The target is a proteophosphoglycan from Gammaproteobacteria.

Target sequence: MAEPLFQQLQKLQDEFQGYPPVSSWNPDLCGDMDMIIKADGHWIHEGTEIERQPLVKLFASILKKEGEDYFLITPVEKWRIVVEDVPFLITQAAREEDGDCAQILLTTNTGDVLPLDKMHPLLLKPYGEPSQPIPYIEVRDGLEGRMSRDVYYQLIDWAEPRQPSEPPAKLCQLWLKSNGEEFLLGQY

Starting minibinder: MNERQRELYIFFIEAAISYFKSGKEPSEETINKVLKLFPPSKRKRLRRKIKRLFRELRRELKR

Computed backbone of the complex, before any changes:
Amino acid sequence: MAEPLFQQLQKLQDEFQGYPPVSSWNPDLCGDMDMIIKADGHWIHEGTEIERQPLVKLFASILKKEGEDYFLITPVEKWRIVVEDVPFLITQAAREEDGDCAQILLTTNTGDVLPLDKMHPLLLKPYGEPSQPIPYIEVRDGLEGRMSRDVYYQLIDWAEPRQPSEPPAKLCQLWLKSNGEEFLLGQY
Amino acid sequence: MNERQRELYIFFIEAAISYFKSGKEPSEETINKVLKLFPPSKRKRLRRKIKRLFRELRRELKR
Repeated sequence: MAEPLFQQLQKLQDEFQGYPPVSSWNPDLCGDMDMIIKADGHWIHEGTEIERQPLVKLFASILKKEGEDYFLITPVEKWRIVVEDVPFLITQAAREEDGDCAQILLTTNTGDVLPLDKMHPLLLKPYGEPSQPIPYIEVRDGLEGRMSRDVYYQLIDWAEPRQPSEPPAKLCQLWLKSNGEEFLLGQY
Repeated sequence: MNERQRELYIFFIEAAISYFKSGKEPSEETINKVLKLFPPSKRKRLRRKIKRLFRELRRELKR
């Protein structure tokens, strides 16, 4: 839990239903900020990890992606930062119902909760060396998240295997149902 | 969220970015401007919360 001194900031963050209106802000670029979002979800400022979760959540709420670049943005300032892979890590998954009625909720390392649905789709994209497809989820406005190991195994448990009937049917597929949609989780 | 709460959140964001970028904390004048959006009965308590937050930021960034 957040310490008492940050509880007021967290209350303000929670009242935004996720995000401030970042898409409506278009200030000029001010420059670069020495901030790195690591693939594991840690935020590094000038070589030192930001350890207070409310600060990480605050900065994550003003992320904006433009093309291949990432920015922290306010109504009057825009600073380029570095993101190693994607800015969010999915650290929790929950499922209500099952089968065709399943509703999966995902929680990011910054505390955002989003449904797996048409507006937050899961897509396989190449990662690593050697390159292998892994699942990414749309969090908002082109900003994506990747699954933690524990979440990935949980999603596999909920997925249904399918063997393609058409050539070339070399790989089995794992399909995940949520909110009336189906998502390809992986191939093996 | 009402407009006053939105302006306070934006104030915190911009002040945090300025501090992370250049080490500058908000001036008393800047704090007073945002406090004028709130009823006078709430300003003293809110000012203390703002100053306490920046004391915590200073401790975290020195680590």

All structures and outcomes here are computed predictions, and none has been confirmed by experiment.

The first design makes the mutation Arg52→Lys in the binder's third helix, and it is predicted to be harmless. Either side chain rests against target Leu5, presumably through the nonpolar stem that both carry below their positive charge. Elsewhere, binder Phe20 loses contact with target Met33. The starting design remains the running best.

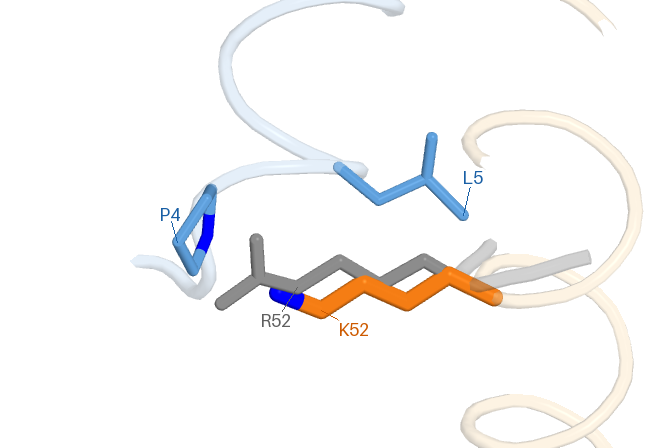
Binder Arg52→Lys beside target Pro4 and Leu5, with the old side chain in gray, the new one in orange and target residues in blue. Here and below, any dashes link polar atoms that lie close in one sampled model; some don't hold up in repeat predictions, and the text doesn't count them.

With Tyr9→Arg and Phe20→Leu, both in the first helix, predicted affinity is lower. Binder Tyr9 lies among target Leu9, Leu12, Gln13, Pro20 and Leu58 and hydrogen-bonds to Ser61, whereas arginine reaches only target Phe16. Leucine at position 20 keeps the backbone hydrogen bond to target His45 but loses Met35, Ile50 and Leu55. Both aromatic rings seem to cover nonpolar surface that their replacements miss, though the two effects cannot be separated. Neither mutation is kept.

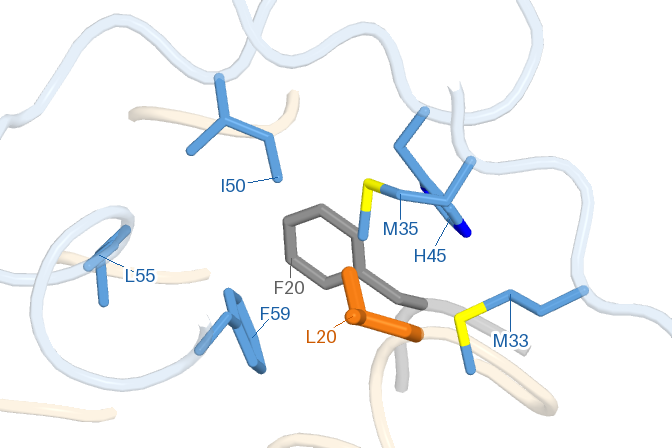
Binder Phe20→Leu among target Met33, Met35, His45, Ile50, Leu55 and Phe59.

Ile17→Val, in the first helix, gives a design that is more likely to bind, by the model. Valine, one carbon smaller, stays against target Phe59 and exchanges Ile62 for Thr74. Its neighbors adjust: binder Arg6, Ile13 and Glu14 pick up target Pro21, Pro20 and Val76 respectively, while binder Gln5 and Tyr9 give up some contacts. The smaller side chain may let the helix settle more comfortably against the target's loops. This becomes the running best.

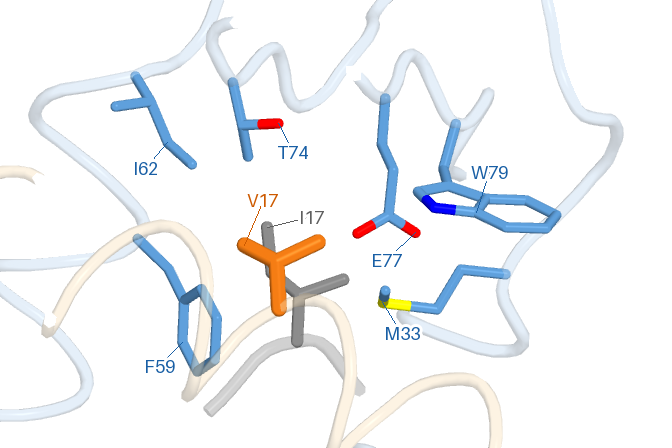
Binder Ile17→Val with nearby target residues, including Phe59, Ile62 and Thr74.

The next design pairs the reversal Val17→Ile with Phe20→Leu and is inferior by the score. Isoleucine meets target Met33, Phe59, Ile62 and Leu72 but leaves Thr74, and binder Leu20 again falls short of target Ile50 and Leu55. Since the reversal undoes an earlier gain, the cost of leucine alone is uncertain. The running best keeps Val17 and Phe20.

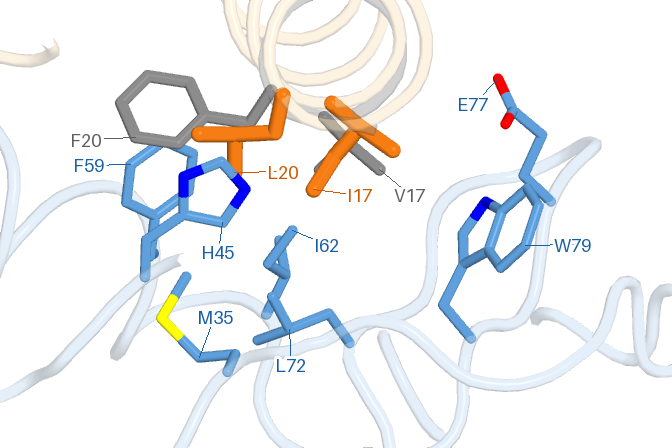
Binder Val17→Ile and Phe20→Leu near target residues including His45, Phe59, Ile62 and Leu72.

Val17→Trp on its own is predicted to be highly damaging. The large indole ring keeps valine's partners, target Phe59 and Thr74, adds Met33, Leu72 and Trp79, and hydrogen-bonds to Glu77. However, the binder shifts on the target, and its Met1 comes away from target Leu12 and Glu15. A likely reading is that this spot has little room, so the extra contacts come at the expense of the overall fit. Val17 stays.

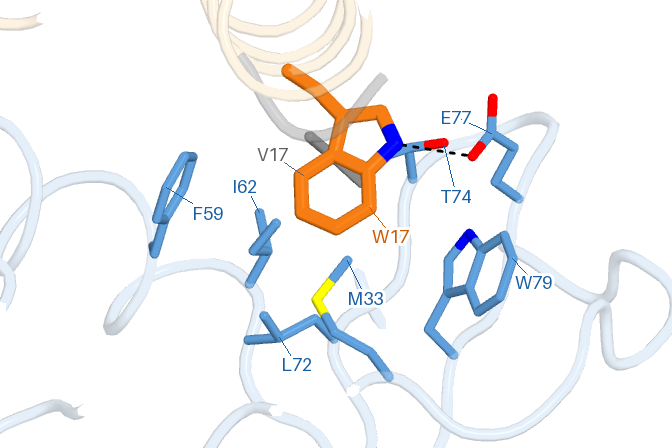
Binder Val17→Trp among target Met33, Phe59, Ile62, Leu72, Thr74, Glu77 and Trp79.

Combining Phe12→Met in the first helix with Leu57→Thr in the third is predicted to be advantageous. Binder Phe12 touches target Leu12, while the flexible, nonpolar methionine extends to target Leu5, Phe6 and Leu9. At position 57, leucine's contact with target Leu55 gives way to a threonine that only grazes target Leu5. The binder also moves, bringing its Gln5 to target Phe16 and its Leu8 to target Leu12. The gain could stem from either mutation or from the new placement, and both mutations enter the running best.

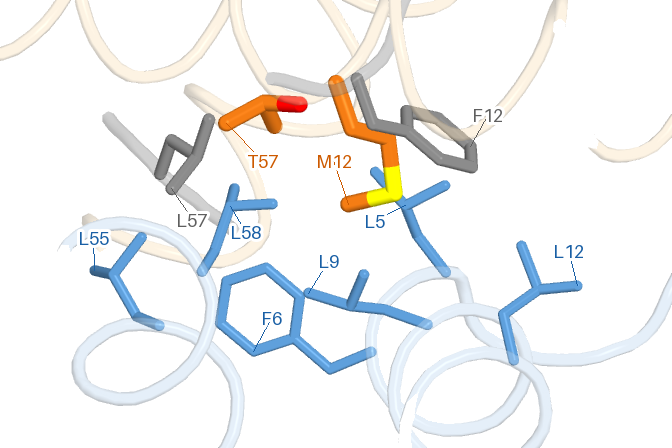
Binder Phe12→Met and Leu57→Thr with target Leu5, Phe6, Leu9, Leu12, Leu55 and Leu58.

Glu14→Val in the first helix and Ser41→Lys in the third leave predicted affinity about the same. Binder Glu14 hydrogen-bonds to target Thr74 but also sits near the negative charge of target Glu77. Valine makes no lasting contact, so the lost bond and the relieved repulsion may cancel. Position 41 has no stable partner on the target with either residue. The running best is unchanged.

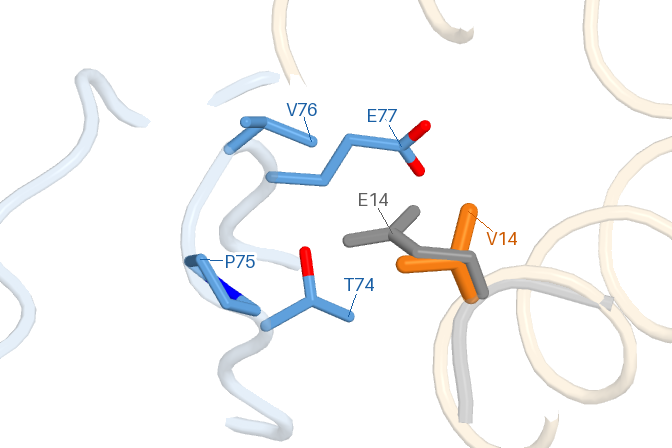
Binder Glu14→Val beside target Thr74, Pro75, Val76 and Glu77.

A design with Lys33→Tyr in the second helix and Leu61→Ala in the third is far less likely to bind, by the model. In the running best, Lys33 leans on target Val76, and Leu61 on target Phe6 and Leu55. The variant cannot be placed reliably on the target, so its contacts are unknown. Alanine is probably too short to bridge that hydrophobic patch, and tyrosine may fit poorly by the loop, but neither is tested alone. Both are discarded.

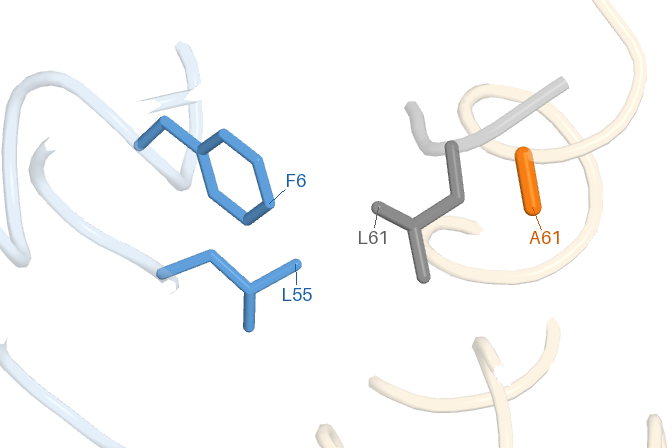
Binder Leu61→Ala near target Phe6 and Leu55, with the variant laid onto the earlier design's pose.

Leu53→Met, in the third helix, is predicted to be harmful. Leucine sits against target Leu5, whereas methionine merely brushes target Leu5 and Gln8. Both side chains are hydrophobic, which suggests that leucine's compact, branched shape is what suits this site. The running best retains Leu53.

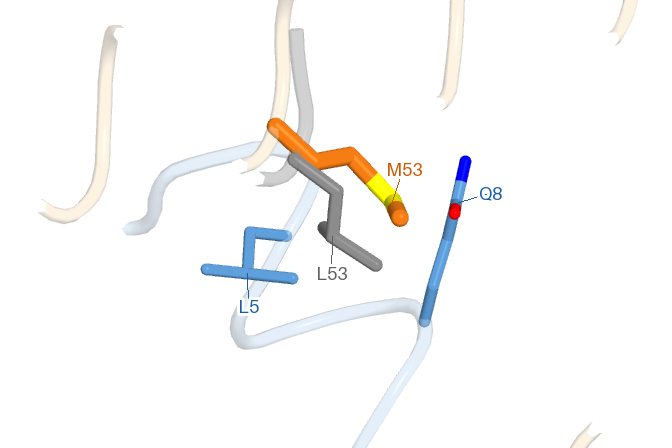
Binder Leu53→Met near target Leu5 and Gln8, with the old binder laid onto the new pose.

Glu14→Val returns alongside Thr57→Leu, and predicted affinity is higher. Valine only skims target Pro75, giving up the hydrogen bond to Thr74 and removing the like charge near Glu77. The restored binder Leu57 lies against target Leu5 and Phe6, a nonpolar surface that threonine hardly reaches. Better hydrophobic contact is a plausible reason, given the earlier neutral design containing Val14, but neither design isolates a single mutation. The pair is carried into the running best.

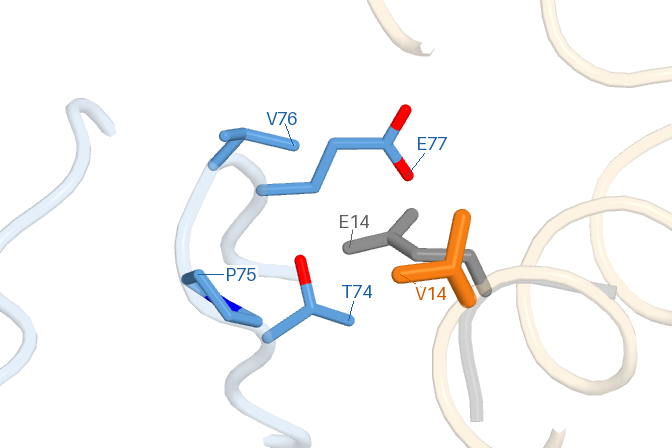
Binder Glu14→Val near target Thr74, Pro75, Val76 and Glu77.

Leu8→Met in the first helix and Glu60→Thr in the third are together predicted to be harmless. Methionine keeps leucine's contact with target Leu12 but loses Gln8. Binder Glu60 forms a salt bridge and a backbone hydrogen bond with target Arg52. Threonine gives up both, while staying on target Phe6 and adding Glu3. Binder Leu61 now reaches target Arg52, which may offset part of the loss. Neither mutation is adopted.

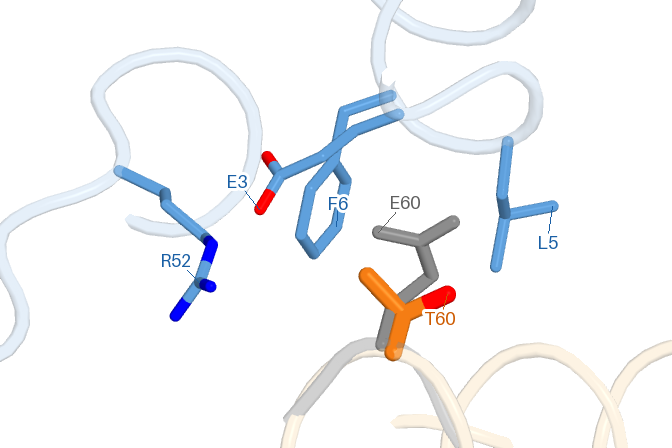
Binder Glu60→Thr near target Glu3, Leu5, Phe6 and Arg52.

The reversal Met12→Phe is predicted to be tolerated. In the current placement, both side chains contact target Leu5, Leu9 and Leu58, so this leucine cluster appears to accept either a ring or a flexible chain. Methionine therefore shows no advantage of its own in this setting, although it stays in the running best.

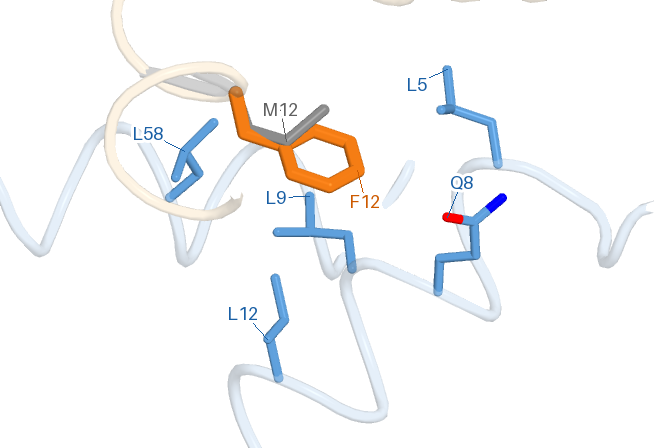
Binder Met12→Phe among target Leu5, Gln8, Leu9, Leu12 and Leu58.

With Gln5→Glu and Phe11→Leu, both in the first helix, the design is about level with the running best by the score. Glutamate still touches target Leu12, but it replaces glutamine's hydrogen bond to target Glu15 with a close approach of like charges. Position 11 has no consistent contact either way. New contacts elsewhere, including binder Lys21 with target Glu77, may make up for the expected repulsion. The running best keeps Gln5 and Phe11.

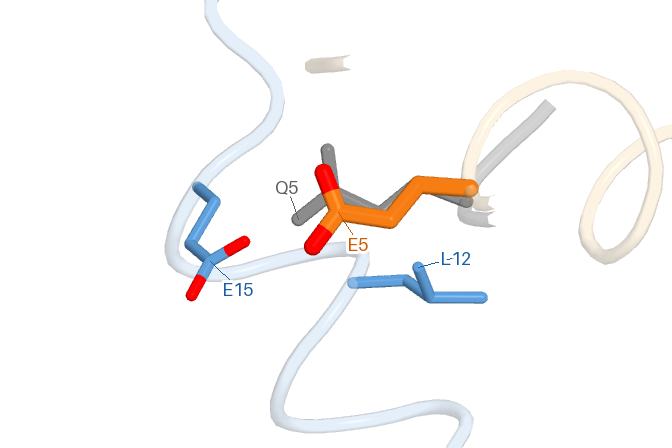
Binder Gln5→Glu beside target Leu12 and Glu15.

In the second helix, Lys33→Arg with Val34→Gln is predicted to be damaging. Arginine rests on target Val76 just as lysine does, while position 34 moves from target Val76 to Pro75. Polar glutamine may suit this nonpolar stretch of loop less well than valine. Yet binder Tyr9 and Ile10 gain partners, so the contacts offer no clear explanation. Both mutations are dropped.

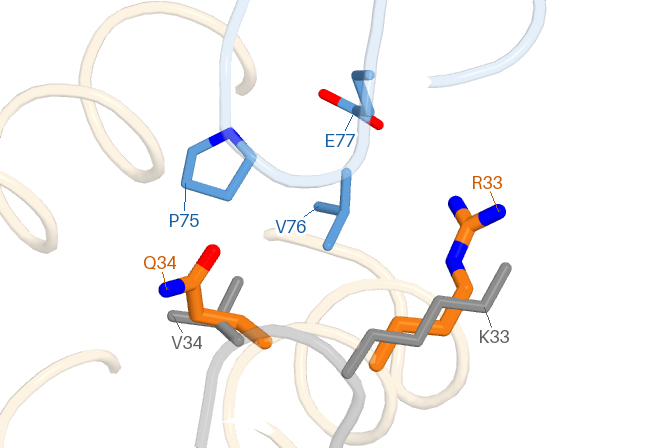
Binder Lys33→Arg and Val34→Gln beside target Pro75, Val76 and Glu77.

Phe20→Met in the first helix and Leu61→Lys in the third make predicted affinity far lower. Methionine keeps target His45, Ile50 and Phe59 and adds Met33, but misses Leu55. Charged Lys61 holds neither of leucine's partners, target Phe6 and Leu55, and binder Glu60 loses its backbone hydrogen bond to target Arg52. Uncovering target Leu55 from both positions probably contributes, though each mutation's share is unknown. Neither is kept.

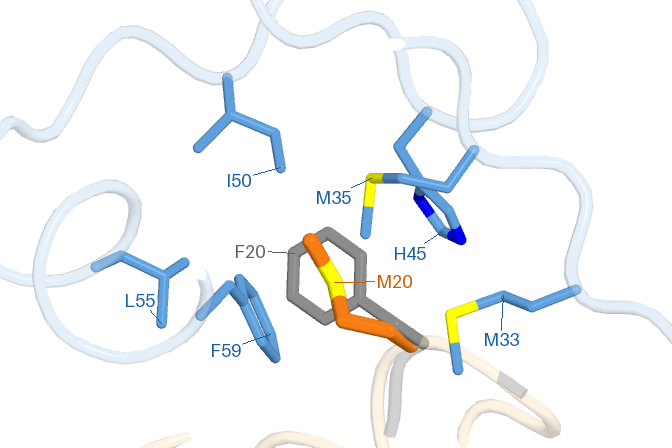
Binder Phe20→Met among target Met33, Met35, His45, Ile50, Leu55 and Phe59.

The best design overall differs from the start by Phe12→Met, Glu14→Val and Ile17→Val. It is far superior to the starting design by the score, and its interface is predicted with confidence.

Final minibinder: MNERQRELYIFMIVAAVSYFKSGKEPSEETINKVLKLFPPSKRKRLRRKIKRLFRELRRELKR

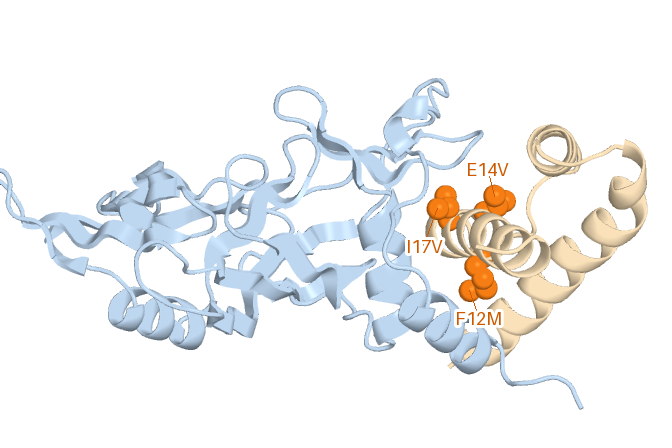
The whole final complex, with the target in pale blue, the binder in pale orange and the side chains that differ from the start as orange spheres.

The predictions favor a largely hydrophobic interface carried by the binder's first and third helices. In the first helix, they favor aromatic rings at two positions: Tyr9, which covers target Leu12, Pro20 and Leu58 and hydrogen-bonds to Ser61, and Phe20, which spans target His45, Ile50, Leu55 and Phe59. Binder position 17, by target Thr74, does best with a small valine; isoleucine fares worse and tryptophan far worse. Position 12 accepts methionine or phenylalanine against the target's leucine cluster, and position 14 can do without its acid near target Glu77.

In the third helix, the favored residues are leucines at 53, 57 and 61, facing target Leu5, Phe6 and Leu55. In the second, binder Lys33 and Val34 are best left against target Val76. The polar bonds of binder Gln5 and Glu60 appear more dispensable. The predictions argue against bulk at 17 and methionine at 53 and, on the less certain evidence of paired mutations, against removing the rings at 9 and 20 or placing a short or charged side chain at 61.